Student: The target is a GST N-terminal domain-containing protein from a BD1-7 clade bacterium: MTAIRWFLAIVLKTLNFLTLPKPVQRTEEEKKAISAALANHSLYHLPGCPFCLKVRRQTHRLQLPIEERDIKANQVFLDELVQGGGRRMVPCLRIDEPNGETRWMYESGDIIAYLQQRFEPTS
The starting antibody Fv, numbered sequentially along each chain, is: VH: EVQLLESGGGLVQPGGSLRLSCAASGFTLSDYTMTWVRQAPGKGLEWVSSISYPDDSTYYADSVKGRFTISRDNSKNTLYLQMNSLRAEDTAVYYCAKGKRGTTSPGQLPLWGRGTLVTVSS VL: DIQMTQSPSSLSASVGDRVTITCRASQSDFMDVNWYQQKPGKAPKLLIYAVDNLQSGVPSRFSGSGSGTDFTLTISSLQPEDFATYYCQQEYHHIITFGQGTKLEIK

Structure prediction before any mutation:
Amino acid sequence: MTAIRWFLAIVLKTLNFLTLPKPVQRTEEEKKAISAALANHSLYHLPGCPFCLKVRRQTHRLQLPIEERDIKANQVFLDELVQGGGRRMVPCLRIDEPNGETRWMYESGDIIAYLQQRFEPTS
Amino acid sequence: EVQLLESGGGLVQPGGSLRLSCAASGFTLSDYTMTWVRQAPGKGLEWVSSISYPDDSTYYADSVKGRFTISRDNSKNTLYLQMNSLRAEDTAVYYCAKGKRGTTSPGQLPLWGRGTLVTVSS
Amino acid sequence: DIQMTQSPSSLSASVGDRVTITCRASQSDFMDVNWYQQKPGKAPKLLIYAVDNLQSGVPSRFSGSGSGTDFTLTISSLQPEDFATYYCQQEYHHIITFGQGTKLEIK
């Protein structure tokens, strides 16, 4: 039983790696601007969560350097997610606004749409 | 101090229309996902519609889709539910409910109004 | 669509009893359920959010637990004011679903 679960986890990780989308082309100036734009963003996730993987595949394709917060690895991240966002659910994108307000965006589809709308290359 | 107050309920004939209002006080309505929930007499809670923070995307239960429209007027800090083509099965107490601040999909409903009764009867 | 099934539909218990209400989701892998109390003629009141977090102002005799498809609301020592109907609730892809409710009656 444990060997089968371990094997299936390896198969999933291998398939994800072999099927990673090709990153978009970006200049060094674009990468710097994107990094600055995303400095106030954090992605709450779990390893092996399919919805979280959907988002992370898009951040890989779009070359988005978003801080990732594994809620299983660190209880502080789970506490932040529940107390701030109100839901024990991942993925969730946290956005710390300059005015001190925090936005908590749930739903992988909404997160992907947000990232694509802001960062998809125009060319 | 922080409260929601529904109004606009009443008796209406089948096929008729009614607009419910939900006045918010003590908070800025546009910072929240807002939700309508109804309860038929002697029955359980049924979700009707939500309008999302921050982009005002709208969502509806299948039983009301195409007949009901959720909206809000942020200058009046008021949520609305326009109900058209009313049916007997729409008879219920209608509650407005506020989600958690700053969350696009709150999941929870920490604040409810007192409700307004809609009766659809010939 | 996700179905939420509560058990039991109604329950009679005495003051001081430990009471357990169960909510089952029709699909697995949900981490998030909320619980509400509703007294006759009143709006629902949020008791527990995110499975096991007590809402501000709710007595500590209320607690939540669960994982996967099975979630539980527990009242550790029933009080006369706990006579009410209890609902579980979740959201999935913007759709809110309530359980059918559990009516708790005091013997």
């Amino acid at each position: 039983m444990t060997a089968i679960r371990w094997f299936l986890a390896i198969v999933l990780k291998t398939l994800n790696f072999l099927t990673l989308p090709k990153p978009v082309q970006r200049t060094e100036e674009e990468k710097k601007a994107i990094s600055a734009a995303l400095a106030n963003h954090s992605l709450y996730h779990l390893p092996g969560c399919p919805f979280c993987l959907k988002v992370r595949r898009q951040t890989h394709r779009l070359q988005l350097p978003i801080e990732e917060r594994d809620i299983k690895a660190n209880q502080v991240f789970l506490d932040e997610l529940v107390q701030g966002g109100g839901r024990r659910m991942v993925p969730c994108l946290r956005i710390d606004e300059p005015n001190g307000e925090t936005r908590w965006m749930y739903e992988s589809g909404d997160i992907i749409a947000y990232l694509q709308q802001r960062f998809e290359p125009t060319s | 101090e922080v409260q929601l107050l529904e109004s606009g309920g009443g008796l209406v004939q089948p096929g008729g229309s009614l607009r419910l209002s939900c006045a918010a006080s003590g908070f800025t309505l546009s910072d929240y996902t807002m939700t309508w929930v109804r309860q038929a007499p002697g029955k359980g809670l049924e979700w009707v519609s939500s309008i999302s923070y921050p982009d005002d995307s709208t969502y509806y239960a299948d039983s009301v889709k195409g007949r009901f429209t959720i909206s809000r007027d942020n200058s009046k800090n008021t949520l609305y539910l326009q109900m058209n083509s009313l049916r007997a099965e729409d008879t219920a107490v209608y509650y407005c409910a506020k989600g958690k601040r700053g969350t696009t999909s709150p999941g929870q409903l920490p604040l409810w109004g007192r409700g307004t009764l809609v009766t659809v009867s010939s | 669509d996700i179905q939420m099934t509560q058990s039991p539909s109604s329950l009679s218990a005495s003051v001081g009893d430990r009471v357990t209400i169960t909510c089952r989701a029709s699909q697995s892998d949900f981490m998030d359920v909320n619980w509400y109390q509703q007294k006759p003629g009143k709006a629902p009141k949020l008791l527990i959010y995110a499975v096991d977090n007590l809402q501000s102002g709710v007595p500590s005799r209320f607690s939540g637990s669960g994982s996967g498809t099975d979630f539980t609301l527990t009242i550790s020592s029933l009080q006369p004011e706990d006579f009410a109907t209890y609902y579980c609730q979740q959201e999935y892809h913007h759709i809110i679903t309530f359980g059918q409710g559990t009516k708790l009656e005091i013997k």

Tutor: All structures and outcomes here are computed predictions, and real binding may differ.

Student: What happens with heavy G102A/T104N/S105F and light A50S?

Tutor: In CDR-H3, G102 and T104 form backbone hydrogen bonds with target W104, while S105 bonds to target R87. Light A50 grazes target V82, G86 and R88. The variant ranks far lower. The pose shifts, N104 loses the W104 bond despite reaching target D110, and heavy K100 leaves target Q83. Disturbed backbone pairing may be responsible.

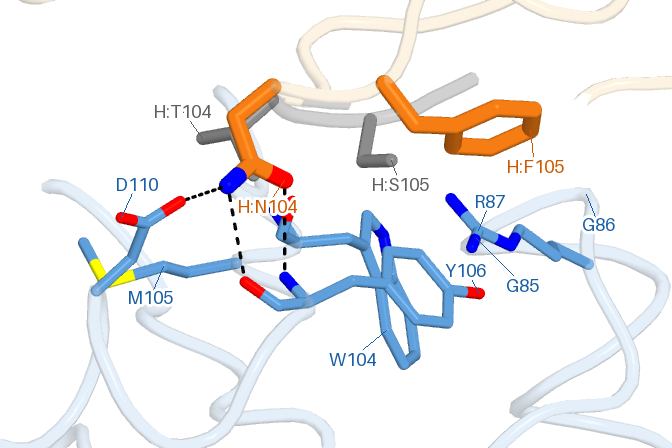
Heavy T104N/S105F near target R87, W104 and D110, with old side chains gray, new ones orange and the target blue. Only one of the repeated predictions is pictured each time, with dashes for its possible hydrogen bonds; only those that persist from model to model count as bonds in the text.

Student: How about heavy T33S/P106G/G107S with light H94G?

Tutor: Heavy T33 has no steady contact, P106 and G107 brush target R87, and light H94 touches target E107 and bonds to D110. Predicted binding is much weaker, with no reliable placement of the antibody. Removing the histidine or loosening CDR-H3 could each contribute.

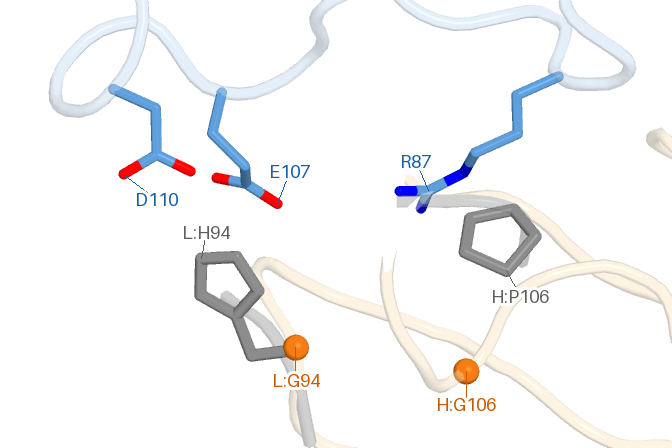
Light H94G and heavy P106G, overlaid on the parent's pose near target R87, E107 and D110.

Student: And heavy S52N?

Tutor: This CDR-H2 serine makes no consistent contact. The mutation is expected to help and joins the parent. Asparagine just reaches target D110, while heavy S105 loses its packing on target Y106, so the contacts hardly explain the gain.

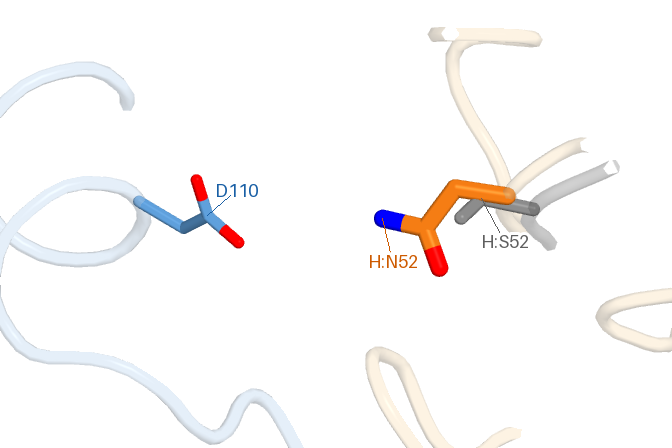
Heavy S52N beside target D110.

Student: What about heavy G102E/T103P with light F30P?

Tutor: Heavy G102 pairs with target W104, and T103 bonds to the target's G85 backbone while resting on W104 and Y106. Light F30 skims target M89. This scores far below the parent, and no dependable pose emerges. Proline may distort the paired stretch, and glutamate adds negative charge near target E101.

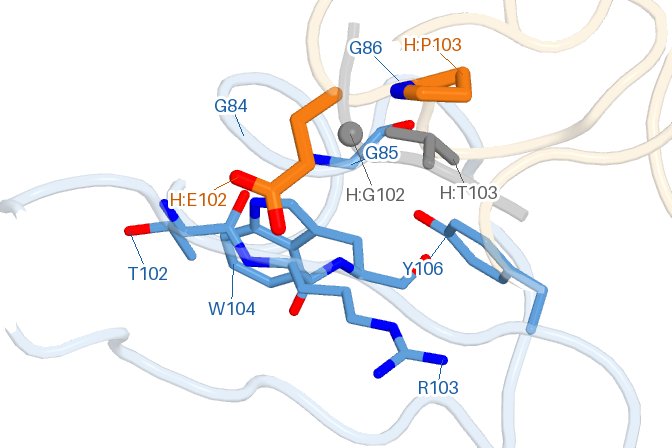
Heavy G102E/T103P on the parent's pose, with target G85, W104 and Y106.

Student: Suppose the mutation is just heavy T103S.

Tutor: That trims a methyl group from the residue touching target G85, W104 and Y106. It is expected to hurt. Serine only grazes all three and loses the G85 bond, suggesting that the methyl helps seat the loop in this parent.

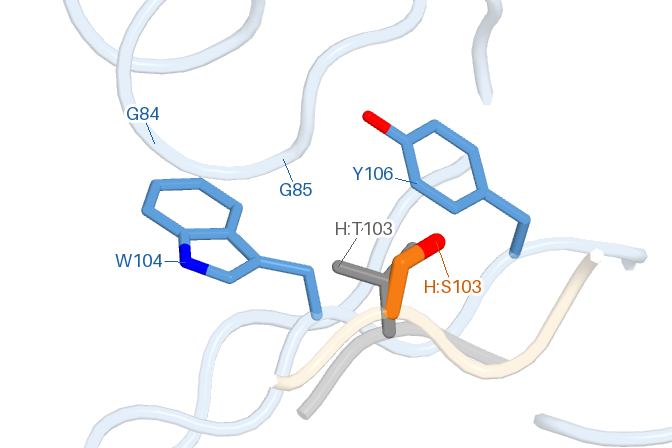
Heavy T103S among target G85, W104 and Y106.

Student: How does heavy T103P/T104V with light E91Q fare?

Tutor: The threonines bond to the target backbone at G85, W104 and Y106. Light E91 bonds to target R87 but lies near the like-charged E107. The combination ranks much lower, without a credible pose. Both threonine hydroxyls disappear, which may outweigh any relief of repulsion.

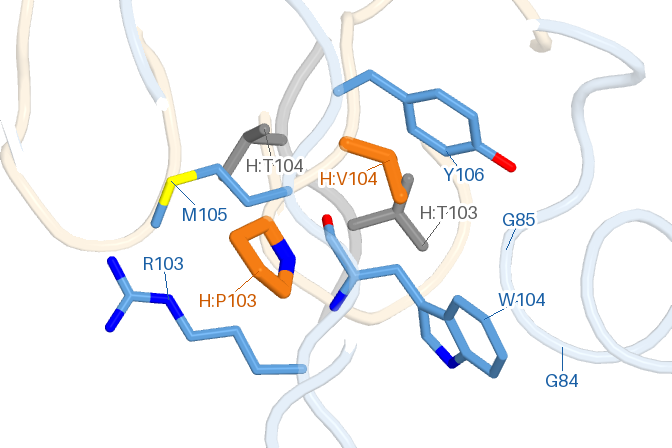
Heavy T103P/T104V superimposed on the parent's pose, near target G85, W104 and Y106.

Student: What of heavy Y53N/G107S with light D29G/A50P?

Tutor: Heavy Y53 lies against target R103, and G107 skims R87. Light D29 has no steady partner, and A50 brushes target V82, G86 and R88. This step is expected to reduce affinity sharply, and the binding position becomes uncertain. Lost aromatic packing or altered loop shapes are plausible causes.

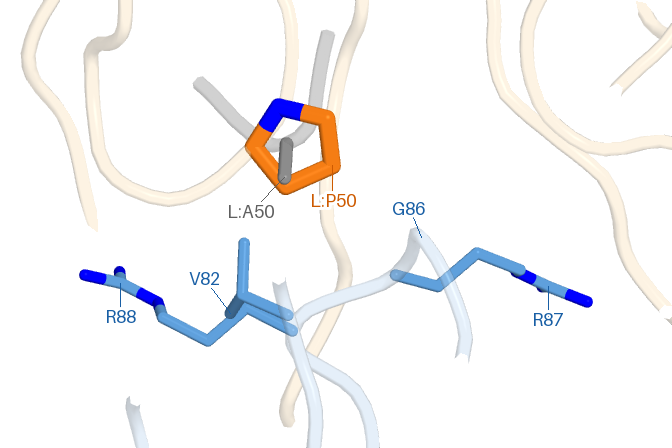
Light A50P beside target V82, G86 and R88.

Student: And heavy P54Y with light Y49M/V51I/Y92F?

Tutor: All four make only glancing contacts with the target: heavy P54 with R103, light Y49 with V82, Q83 and G86, V51 with R88, and Y92 with F51 and E107. Predicted binding is stronger, and this becomes the parent. Heavy Y54 now packs on target M105, light M49 on V82 and G86, and I51 on R88, while F92 has no steady contact. Closer nonpolar packing probably helps, though no single mutation can be credited.

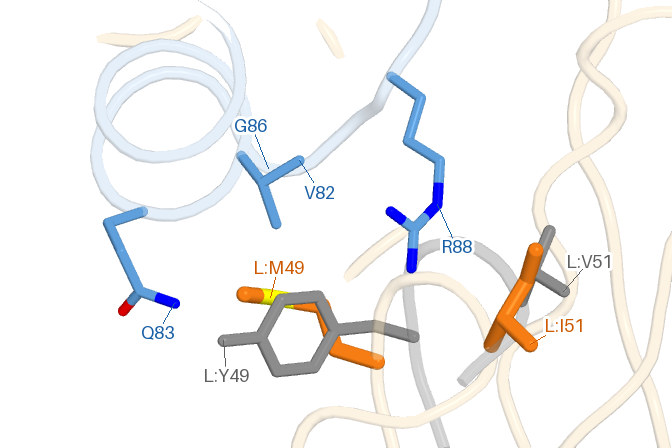
Light Y49M/V51I against target V82, G86 and R88.

Student: What does heavy S105T do?

Tutor: The serine nestles against target R87 and Y106. Threonine scores far below it. It bonds to R87 but loses the packing, and light D32 loses a salt bridge to target R88. Its branched side chain may fit this spot poorly.

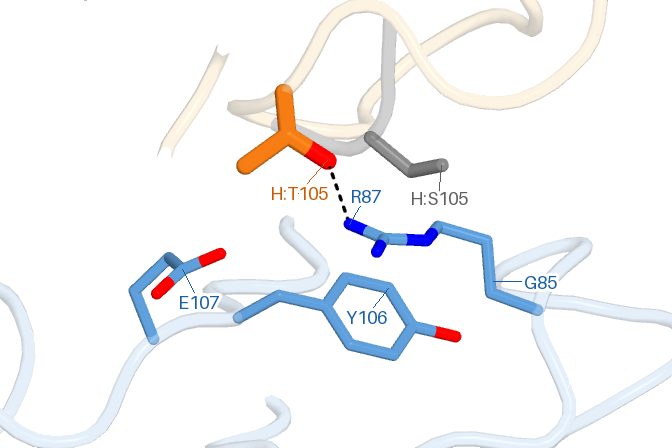
Heavy S105T near target R87 and Y106.

Student: How about heavy G102D?

Tutor: The glycine pairs with target W104 through backbone alone. Aspartate is expected to hurt badly, leaving no trustworthy pose. A carboxylate may be poorly accommodated near target E101 and the surrounding backbone carbonyls.

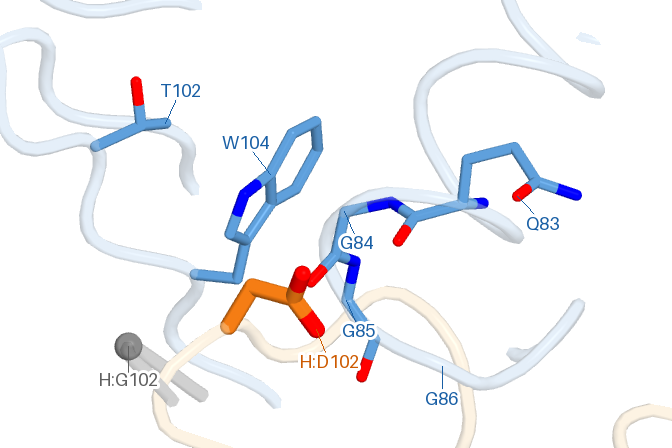
Heavy G102D laid onto the parent's pose, near target G85, T102 and W104.

Student: And heavy G102S/T103I/S105A with light H94S?

Tutor: In that order, the old residues contact the target at W104, at G85, at R87 and Y106, and at E107 and D110. The variant ranks far lower and cannot be placed reliably. Isoleucine cannot supply a side-chain bond to G85, which is one possible cause among several.

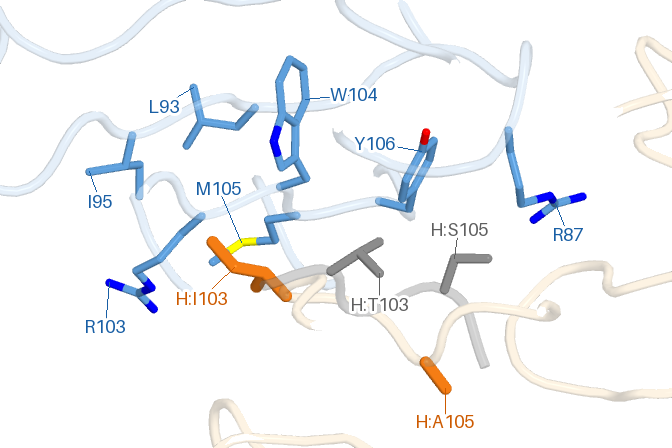
Heavy T103I/S105A overlaid on the parent's pose, with target R87, W104 and Y106.

Student: What about heavy K100S?

Tutor: The lysine lies along target G84, G85 and G86 and bonds to the Q83 backbone. Predicted binding is far weaker, with the pose unresolved. Serine is probably too short to reach, and it lacks the positive charge that suits exposed carbonyls at a helix end.

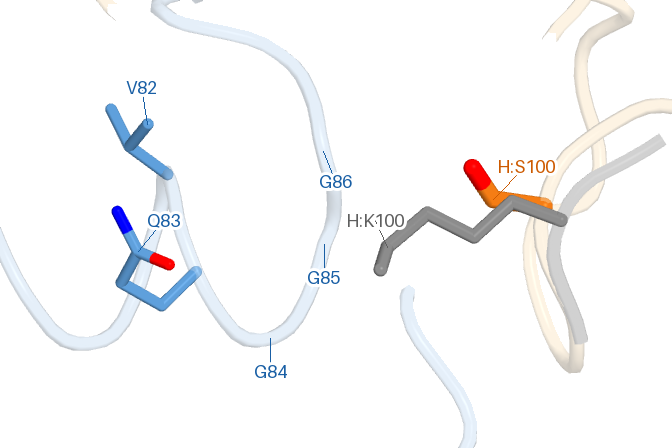
Heavy K100S beside target Q83, G84, G85 and G86.

Student: How does heavy G102Y/T103S/Q108L compare?

Tutor: G102 pairs with target W104, T103 bonds to G85, and Q108 bonds to and rests on G86. The step is expected to enhance affinity, and all three mutations carry forward. Y102 keeps the pairing and adds packing on target E101 and R103, S103 holds the G85 bond, and L108 retains only the packing. Since T103S alone ranks lower in an earlier parent, context seems to matter. The tyrosine is a plausible source of the gain, but it is never tested alone.

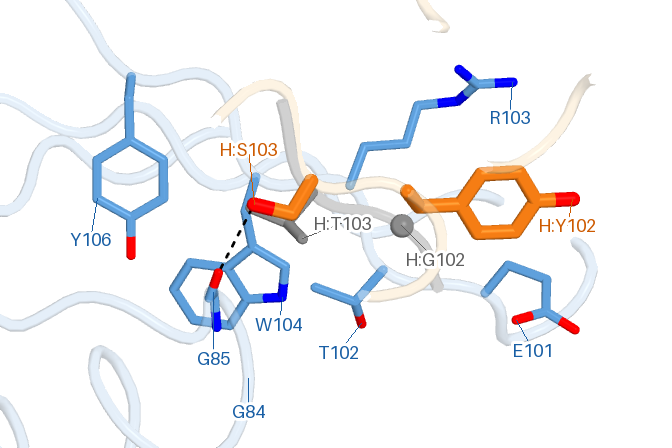
Heavy G102Y/T103S with target G85, E101, R103 and W104.

Student: What happens with heavy Y102W/S103L and light M31L/H94F?

Tutor: Heavy Y102 covers target E101 and R103, and S103 bonds to G85. Light M31 touches target L46, and H94 touches E107. This scores well below the parent, with no convincing pose. Extra bulk in CDR-H3 and the loss of polar groups may both matter.

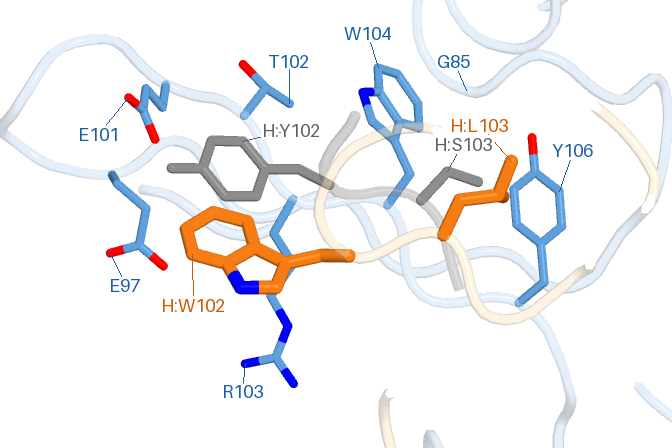
Heavy Y102W/S103L on the parent's pose, near target G85, E101 and R103.

Student: And heavy S103V/S105F/G107V with light I51E?

Tutor: Heavy S103 bonds to target G85, S105 rests on Y106, and the G107 backbone bonds to R87. Light I51 lies against target R88. The set is expected to hurt considerably. The G85 and R87 bonds vanish, F105 only skims Y106 and E107, and light E91 loses its R87 salt bridge. Light E51 touches R88 without forming one. Larger residues probably unseat CDR-H3.

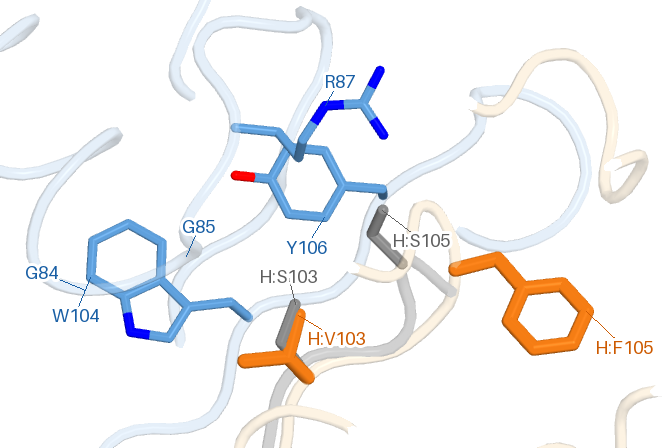
Heavy S103V/S105F among target G85, R87, W104 and Y106.

Student: What about heavy S103M on its own?

Tutor: The serine both touches and bonds to target G85. Methionine ranks far lower. It packs on target R87 and Y106 instead, and heavy K100 switches its bond from Q83 to G84. The new packing apparently cannot replace a small hydroxyl anchor.

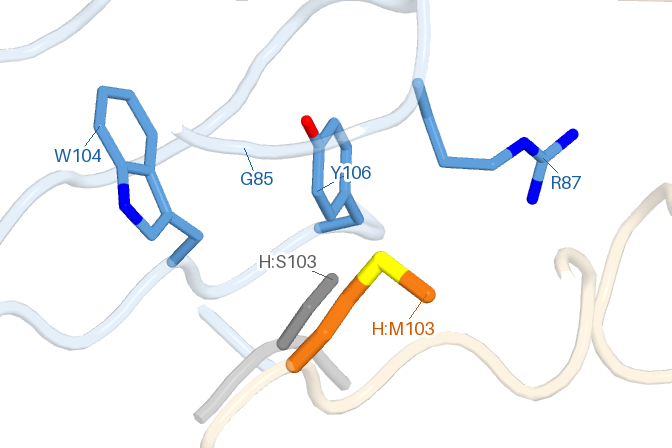
Heavy S103M near target G85, R87 and Y106.

Student: And heavy S103K/T104K with light D32E/Q90V?

Tutor: Heavy S103 and T104 bond to the target backbone at G85, W104 and Y106. Light D32 forms a salt bridge with target R87 and bonds to the R88 backbone, while Q90 grazes R87. Predicted binding is much weaker, and no pose is dependable. The lysines may crowd the interface, and glutamate may overshoot the aspartate's position.

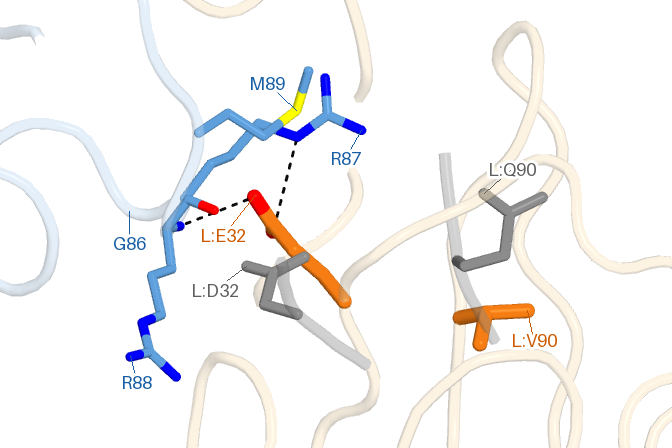
Light D32E/Q90V beside target R87 and R88.

Student: Which design comes out best?

Tutor: The one carrying heavy S52N/P54Y/G102Y/T103S/Q108L and light Y49M/V51I/Y92F. It ranks far above the start, with a confidently predicted interface: VH: EVQLLESGGGLVQPGGSLRLSCAASGFTLSDYTMTWVRQAPGKGLEWVSSINYYDDSTYYADSVKGRFTISRDNSKNTLYLQMNSLRAEDTAVYYCAKGKRYSTSPGLLPLWGRGTLVTVSS VL: DIQMTQSPSSLSASVGDRVTITCRASQSDFMDVNWYQQKPGKAPKLLIMAIDNLQSGVPSRFSGSGSGTDFTLTISSLQPEDFATYYCQQEFHHIITFGQGTKLEIK

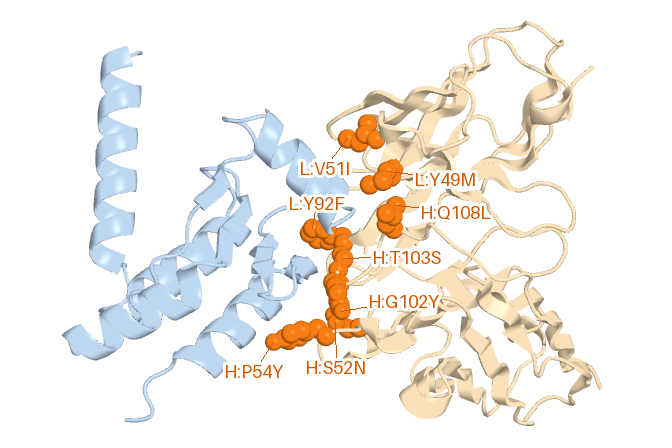
The final complex, with the target pale blue, the binder pale orange and side chains that differ from the start as orange spheres.

Student: So what does this target want from a binder?

Tutor: The predictions favor a CDR-H3 that pairs with the target's W104 strand through heavy 102 and 104. Heavy 100 suits a long, positive lysine reaching the target's Q83 backbone, heavy 103 a small hydroxyl residue bonding to G85, and heavy 105 a serine beside Y106. Heavy 102 accommodates glycine or tyrosine, and heavy R101 meets target E101.

On the light chain, acidic D32, E91 and D52 complement target R87 and R88, while H93 and H94 meet E107. Nonpolar packing from light M49, light I51 and heavy Y54 appears useful, though its support comes from a combined step.

The clearest things to avoid are serine at heavy 100, aspartate at 102, methionine at 103 and threonine at 105. Proline or other bulky residues at heavy 103 also look unfavorable, but they appear only alongside other mutations.